The target was a TNase-like domain-containing protein.

Target sequence: MYQYKAKLIKIVDGDTVDALIDCGFSTFKKERIRLYGINTPECRTRDKEEKKRGLAAKARLKELIKEGKNEFVVETTIDKKGKYGRLLGQLFRTEDSLQSYNDILVNEGHAKEYYGGKK

Starting minibinder: GEEEEREARRALKRFVRDFLRGYRRNRGTARAREVFFEFVDALVDFNIEYDENDYINELFDELIDLALAYYQNGEDSPEALEELLEEFVNQ

Predicted starting complex, target first:
Amino acid sequence: MYQYKAKLIKIVDGDTVDALIDCGFSTFKKERIRLYGINTPECRTRDKEEKKRGLAAKARLKELIKEGKNEFVVETTIDKKGKYGRLLGQLFRTEDSLQSYNDILVNEGHAKEYYGGKK
Amino acid sequence: GEEEEREARRALKRFVRDFLRGYRRNRGTARAREVFFEFVDALVDFNIEYDENDYINELFDELIDLALAYYQNGEDSPEALEELLEEFVNQ
Repeated sequence: MYQYKAKLIKIVDGDTVDALIDCGFSTFKKERIRLYGINTPECRTRDKEEKKRGLAAKARLKELIKEGKNEFVVETTIDKKGKYGRLLGQLFRTEDSLQSYNDILVNEGHAKEYYGGKK
Repeated sequence: GEEEEREARRALKRFVRDFLRGYRRNRGTARAREVFFEFVDALVDFNIEYDENDYINELFDELIDLALAYYQNGEDSPEALEELLEEFVNQ
């Protein structure tokens, strides 16, 4: 298990963000991070109810990251990338946080548990 | 279309110019890293308001990539980074 400090660039949807990963030695990597183990409703769909729920999940993830001043910790194994080349991880406010943002989204009803396959 | 792209580009240009104006008024011993990350913070809120706009997202990605590459080449001059951002918006 590895933890990296990260700084938010963009929230793509409720389970996907772009961030600058602090790799140490004054080196940053721009990565698209998929929130491991969860799935949120689609934000880009013709289904108005699903879109509404997807936007709510996206907004909640933004609130969580903004409370940390757009900084967070990504926990992952370095060899855990999904089928589409995205980094898979759990996001935490700090390295000492007990609950990931992934889990908060599930507990609040914005996301459902999901561990594989197409999105 | 073409009109949406022009509006998006103008909105981003205004945003960058307003940021640079405010930053220059308050500059002191700031470093390129500080300017870059403060700019990224400001862009996060801007991009969220335009997140369904593909043209803004493309320009945002280009700007981040350009500034990150500049910063990682070992430059620590905030003035040079500011010039880079200025040049981007004047294209």

Every structure and outcome described here came from a computer prediction, and none from a measurement at the bench.

The first mutant changed the binder's arginine 9 to leucine and aspartate 45 to glutamate, and it was predicted to stabilize the complex. Position 9, in the first helix, had no lasting contact with the target before or after. In the second helix, Glu45 gave up the aspartate's salt bridge to the target's Lys66. Elsewhere, the binder's Arg33 paired with the target's Asp22 and its Val40 settled against Lys7, while its Phe37 left Leu20. The changed residues' own contacts did not explain the gain. This mutant became the incumbent, the design to beat.

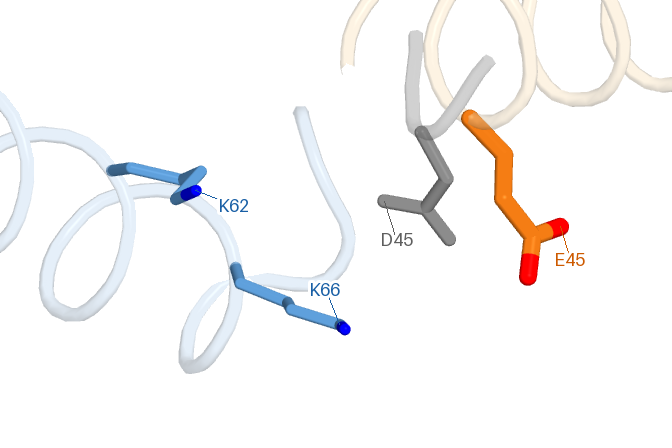
Aspartate 45 to glutamate near the target's Lys62 and Lys66, with the old side chain in gray, the new one in orange and target residues in blue. Throughout, dashed lines are the polar contacts of just the one model drawn; the discussion ignores those that don't recur across predictions.

Next came asparagine 47 to glycine with isoleucine 64 to phenylalanine, a pair predicted to destabilize the complex. Glycine lost a faint contact with the target's Lys10. In the third helix, Phe64 kept hold of the target's Ile9 and also reached Leu20 and Lys30, but the binder's Arg33, Asp41 and Tyr71 lost contacts. The larger ring may have displaced its neighbors, or glycine may have loosened the second helix.

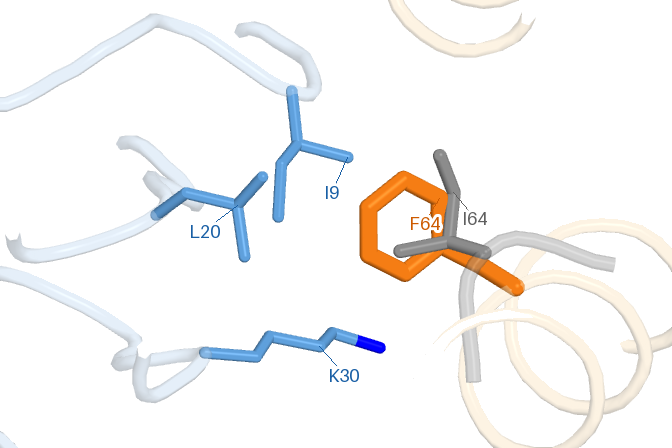
Isoleucine 64 to phenylalanine, with the target's Ile9, Leu20 and Lys30.

Changing aspartate 41 to serine and glutamate 52 to arginine was predicted to destabilize the complex severely. Asp41 had formed a salt bridge with the target's Lys7 and a hydrogen bond with Asn70, while Glu52, in a loop, had lain near the target's Arg44 and Lys51. The mutant could not be placed reliably. Both changes removed negative charge facing positive residues, a plausible cause.

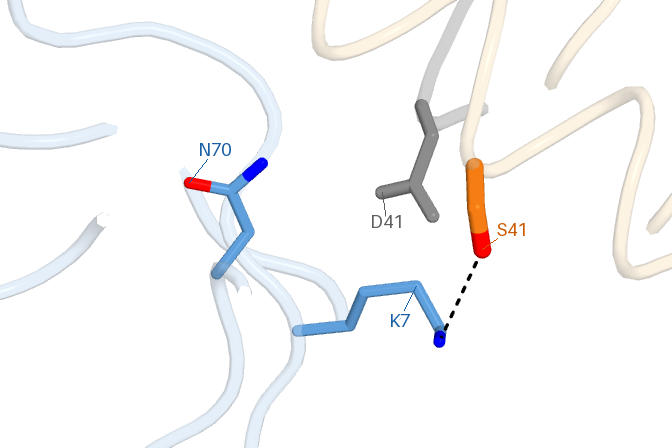
Aspartate 41 to serine, beside the target's Lys7 and Asn70.

Valine 40 to methionine, together with isoleucine 64 to methionine, also brought a large predicted destabilization. The original residues had rested on the target's Lys7 and Ile9, respectively, and no convincing arrangement emerged without them. Methionine is hydrophobic too, but its long, flexible chain may have fitted poorly where compact, branched ones had sat.

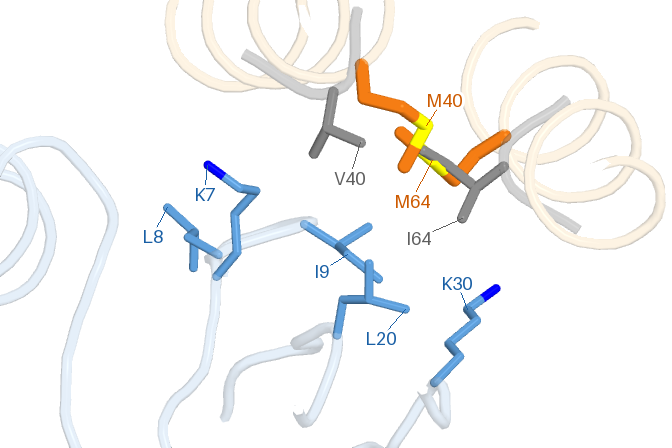
Isoleucine 64 to methionine and valine 40 to methionine, among the target's Lys7, Leu8, Ile9, Leu20 and Lys30.

With aspartate 41 to threonine and aspartate 51 to glutamate, the complex was predicted to be far less stable. Thr41 held neither Lys7 nor Asn70 on the target. The longer Glu51 switched its salt bridge from the target's Lys58 to Lys62, and the binder's Val44 and Ile48 came away from Leu8 and Lys62. Both mutants lacking Asp41 had fared badly, suggesting that its charge mattered, though neither tested it alone.

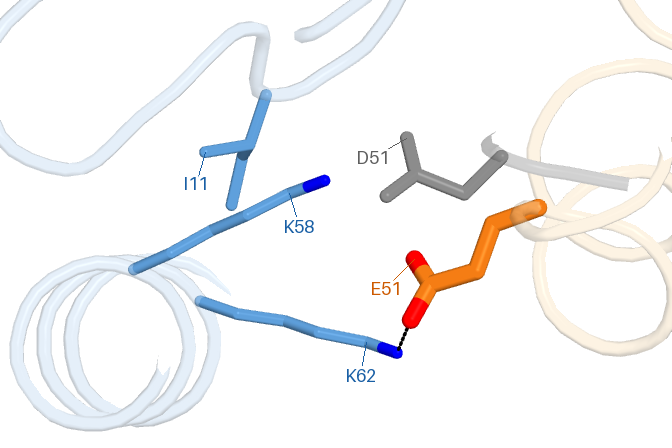
Aspartate 51 to glutamate, with the target's Ile11, Lys58 and Lys62.

The following mutant combined phenylalanine 37 to histidine with aspartate 54 to glutamate, and was predicted to destabilize the complex. His37 still lay against the target's Lys7 and Phe28, although with a smaller, more polar ring. Glu54 lost the salt bridge to the target's Arg44, and the binder's Asp41 let go of Asn70. Keeping the charge at position 54 had not been enough to keep its partner.

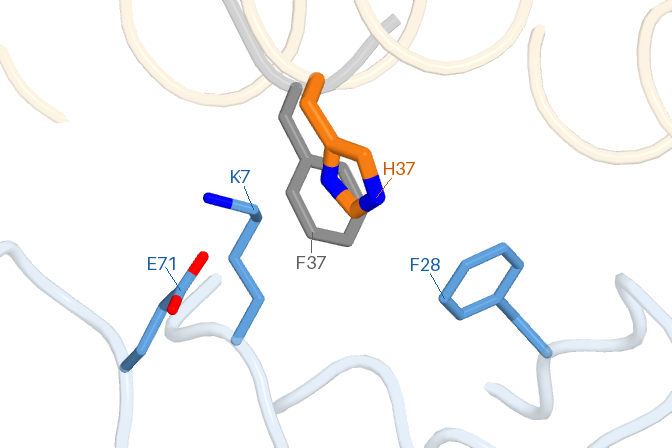
Phenylalanine 37 to histidine, near the target's Lys7, Phe28 and Glu71.

Phenylalanine 37 to arginine and valine 40 to isoleucine were together predicted to destabilize the complex sharply. Both original side chains had leaned on the target's Lys7, and the mutant's position was left uncertain. Arginine may have been repelled by that lysine, and isoleucine may have crowded it.

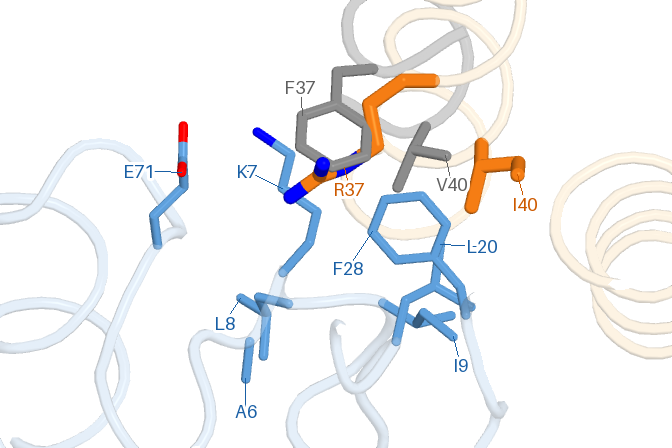
Phenylalanine 37 to arginine and valine 40 to isoleucine, laid onto the earlier design's pose near the target's Lys7, Ile9, Leu20 and Phe28.

Arginine 33 to isoleucine, paired with aspartate 61 to glutamate, lowered the predicted stability of the complex. Ile33 stayed against the target's Phe28 but had no charge to offer Asp22. Glu61 traded the target's Lys10 for Lys30 while remaining close to the like charge of Asp18, and the binder's Asp41 lost its bond to Asn70. Either abandoned salt bridge could have contributed.

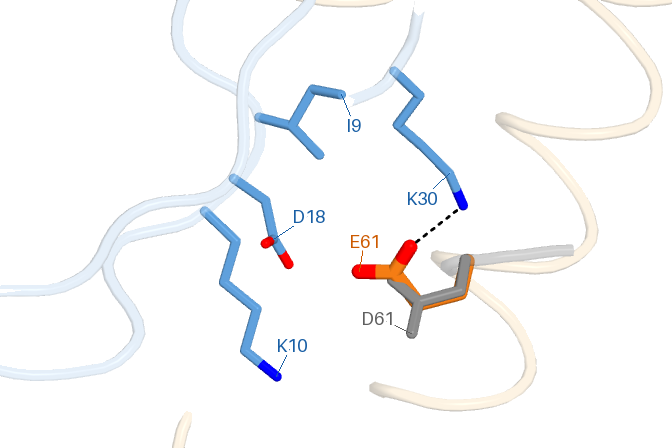
Aspartate 61 to glutamate, with the target's Ile9, Lys10, Asp18 and Lys30.

A large destabilization was predicted for valine 44 to isoleucine with aspartate 61 to asparagine. Val44 had nestled against the target's Leu8 and Ile9, and Asp61 had paired with Lys10. The mutant found no dependable position on the target. Asparagine would remove the repulsion from the target's Asp18 but also the salt bridge, and isoleucine may have been too bulky for its spot.

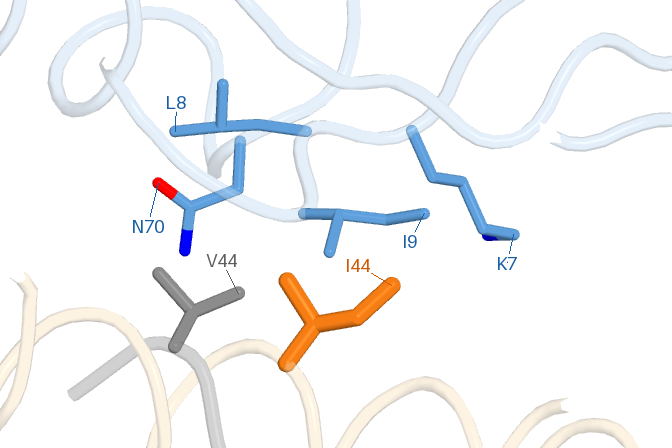
Valine 44 to isoleucine, beside the target's Lys7, Leu8, Ile9 and Asn70.

Aspartate 51 to tryptophan was then tried with aspartate 61 to glutamate, and the complex was predicted to be much less stable. Trp51 spread across the target's Ile11, Lys58 and Lys62, at the price of the salt bridge to Lys58. Glu61 again turned from the target's Lys10 to Lys30, and the binder's Val40 and Asp54 lost Lys7 and Arg44. A broad ring apparently could not make up for the disturbed charge pairs.

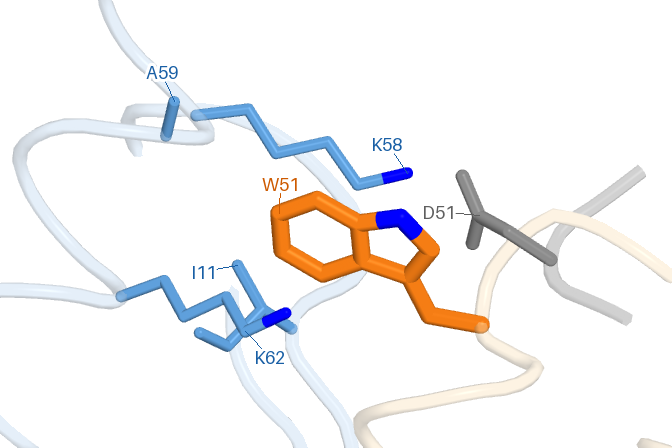
Aspartate 51 to tryptophan, with the target's Ile11, Lys58, Ala59 and Lys62.

Phenylalanine 36 to glutamate plus valine 40 to methionine was predicted to destabilize the complex greatly. Phe36 had covered the target's Leu20, a hydrophobic surface ill suited to a charged group. As with the earlier mutant carrying Met40, no trustworthy arrangement was found, so the methionine was also suspect.

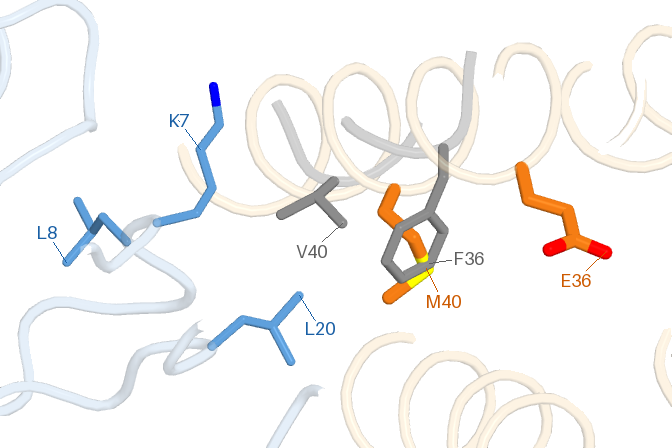
Valine 40 to methionine and phenylalanine 36 to glutamate, near the target's Lys7, Leu8 and Leu20.

For phenylalanine 36 to leucine with phenylalanine 37 to tyrosine, the prediction was a far less stable complex. Leu36 no longer reached the target's Leu20, and Tyr37 kept Phe28 but lost Lys7. The binder gained contacts through Asn47, Ile48 and Asp51, while losing others through Arg33, Val40 and Asp41. These mild substitutions seemed to have shifted how the second helix sat.

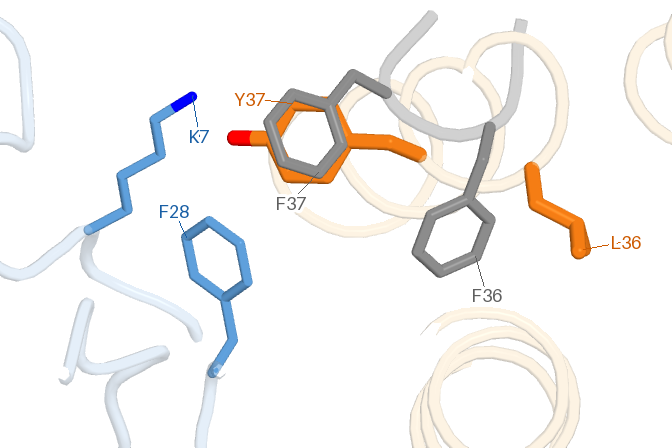
Phenylalanine 37 to tyrosine and phenylalanine 36 to leucine by the target's Lys7 and Phe28, with the old binder laid onto the new pose.

In the third helix, aspartate 61 to tyrosine and aspartate 65 to glutamine were predicted to destabilize the complex heavily. Tyr61 lay against the target's Ile9, Asp18 and Lys30 and hydrogen-bonded to Asp18, but the salt bridge to Lys10 was gone. Gln65 merely brushed the target's Lys30, the aspartate's former partner. The binder's Val40 and Asp54 also lost their contacts. Charge pairing with these lysines was probably worth more than the new packing.

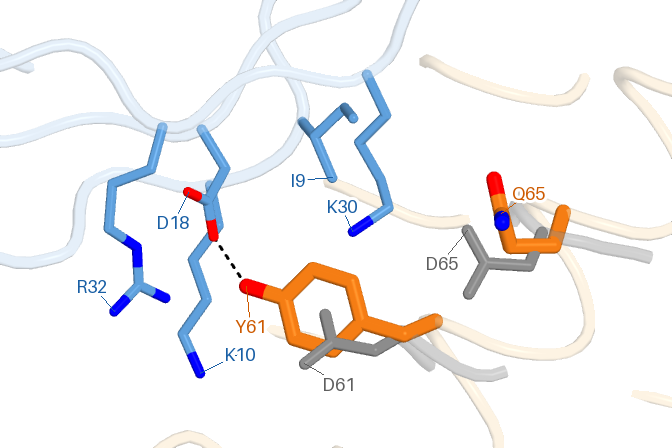
Aspartate 61 to tyrosine and aspartate 65 to glutamine, with the target's Ile9, Lys10, Asp18, Lys30 and Arg32.

Isoleucine 48 to methionine, with phenylalanine 60 to histidine, was predicted to stabilize the complex. Met48, in the second helix, kept the contact with the target's Lys62 and extended to Ile11. Phe60, in the third, had made no lasting contact in the incumbent, whereas His60 hydrogen-bonded to the backbone of the target's Ile9. Each change added an interaction without sacrificing one, so either or both may have helped. This mutant became the incumbent.

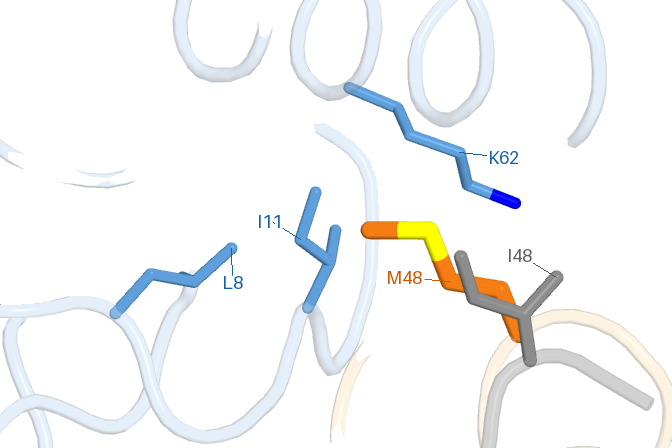
Isoleucine 48 to methionine, among the target's Leu8, Ile11 and Lys62.

On that background, valine 40 to isoleucine and glutamine 72 to glutamate were predicted to destabilize the complex. Val40 now rested on the target's Lys7 and Ile9, but Ile40 only grazed Ile9. Glu72 lost the hydrogen bond to the backbone of the target's Phe28. The binder's Glu45 and Met48 gained contacts, while its Phe36, Asp41 and Glu52 lost some. Once more, a larger residue at position 40 appeared to fit poorly.

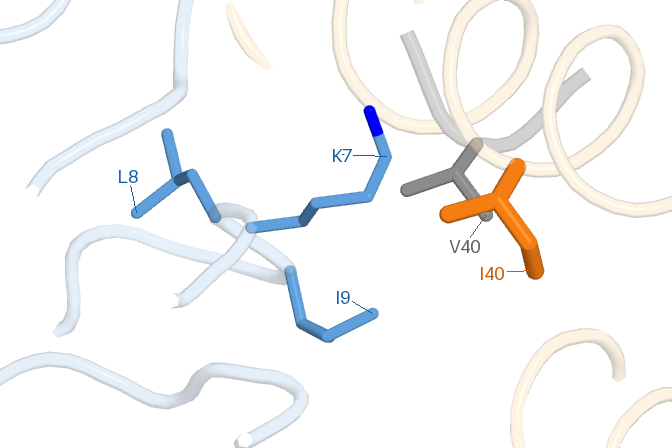
Valine 40 to isoleucine, beside the target's Lys7, Leu8 and Ile9.

Predicted stability also fell with leucine 68 to methionine and tyrosine 71 to methionine. Met68 preserved the contact with the target's Leu20, but Met71 did not replace the tyrosine ring against Phe28. Despite new hydrogen bonds elsewhere, the binder's Asp41 lost Asn70 and its Glu52 lost a salt bridge to Lys51. The missing aromatic contact was a likely contributor.

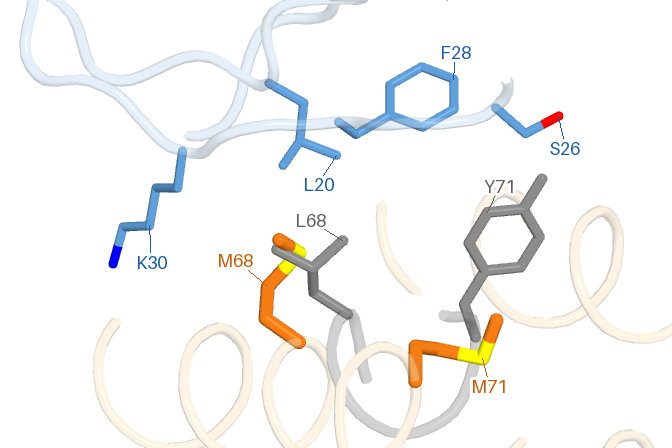
Leucine 68 to methionine and tyrosine 71 to methionine, with the target's Leu20, Ser26, Phe28 and Lys30.

Valine 44 to alanine with glutamine 72 to glutamate left the predicted stability about unchanged, and the incumbent stayed. Ala44 only skimmed the target's Leu8, Ile9 and Asn70, while Glu72 retained the backbone bond to Phe28 in this model. The binder's Val40, Glu45 and Asn47 picked up contacts with Leu20, Asn70 and Lys10, perhaps compensating for the smaller side chain.

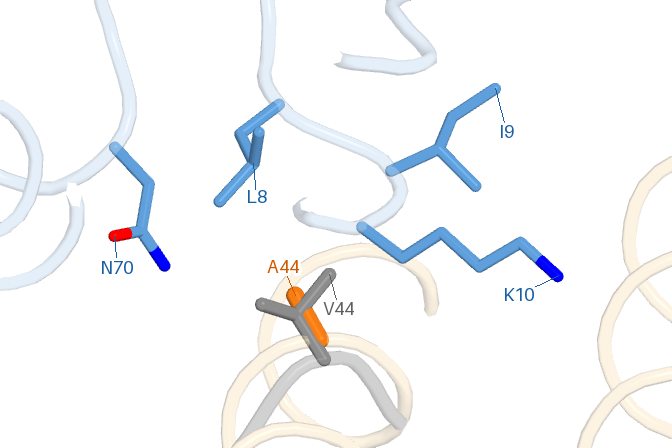
Valine 44 to alanine, near the target's Leu8, Ile9, Lys10 and Asn70.

Arginine 33 to tyrosine and asparagine 57 to tyrosine were predicted to destabilize the complex strongly. Tyr33 lay on the target's Phe28 but gave up the salt bridge to Asp22. Tyr57 pressed against the target's Lys10, which asparagine had hardly reached. The binder's Met48 and Asp61 gained contacts, but His60 lost its backbone bond, and Asp41 and Glu52 lost partners too. The added rings may have pushed polar groups out of register.

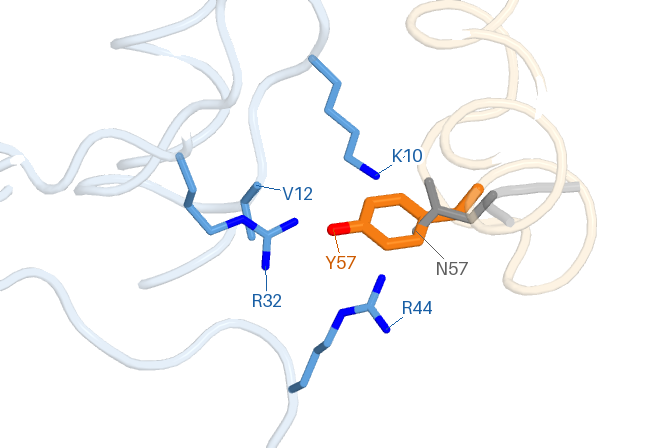
Asparagine 57 to tyrosine, with the target's Lys10, Val12, Arg32 and Arg44.

Asparagine 57 to aspartate with glutamine 72 to glutamate was predicted neither to stabilize nor to destabilize the complex appreciably, so it was not kept. Asp57 formed a salt bridge with the target's Lys10, while Glu72 kept only a glancing contact with Phe28. The effects may have canceled, or both may have been small. Since Glu72 had now been tolerated twice, Ile40 looked the likelier cause of the earlier setback they shared.

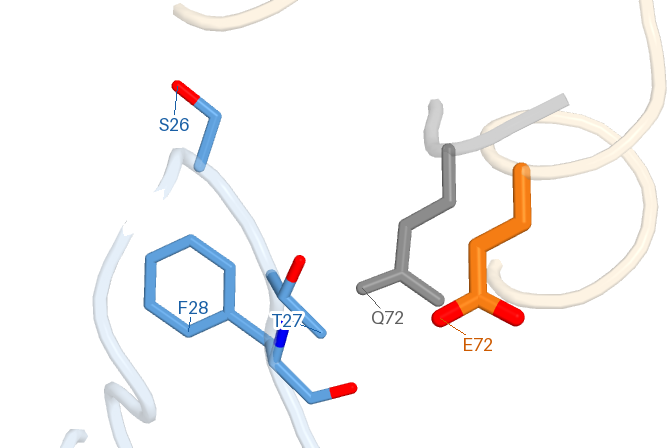
Glutamine 72 to glutamate, beside the target's Ser26, Thr27 and Phe28.

The best design overall carried arginine 9 to leucine, aspartate 45 to glutamate, isoleucine 48 to methionine and phenylalanine 60 to histidine. It was predicted to form a far more stable complex than the starting binder, with a confidently modelled interface in which Glu45 did pair with the target's Lys66.

Final sequence: GEEEEREALRALKRFVRDFLRGYRRNRGTARAREVFFEFVDALVEFNMEYDENDYINELHDELIDLALAYYQNGEDSPEALEELLEEFVNQ

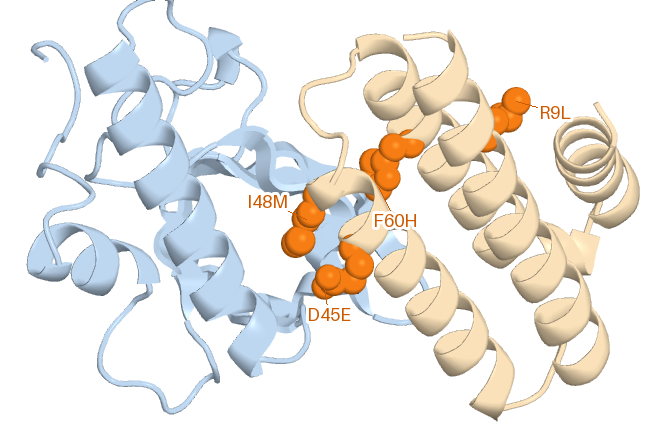
The whole final complex, with the target in pale blue, the binder in pale orange and the side chains that differ from the start as orange spheres.

Because changes came in pairs, the preferences at single positions remained inferences. The predictions favored a closely fitted hydrophobic center over the target's strands. The binder's Phe36 and Leu68 covered Leu20, its Phe37 and Tyr71 met Phe28, and its Val40, Val44 and Ile64 lay along the stretch from Lys7 to Ile9. Alanine was tolerated at position 44, but larger residues at 40, 44 or 64 appeared only in less stable mutants. The favored design also had a flexible methionine at 48 reaching the target's Ile11, and a histidine at 60 bonding to the backbone of Ile9.

Around that center, the predictions favored acidic side chains facing the target's positive ones: binder Asp41 with Lys7, Asp51 with Lys58, Glu52 with Lys51, Asp54 with Arg44, Asp61 with Lys10 and Asp65 with Lys30. The binder's Arg33 supplied the opposite charge for the target's Asp22. The models argued against neutralizing these residues, lengthening the aspartates at 51, 54 and 61, putting charge in place of the phenylalanines at 36 and 37, or trading a salt bridge for a bulky ring.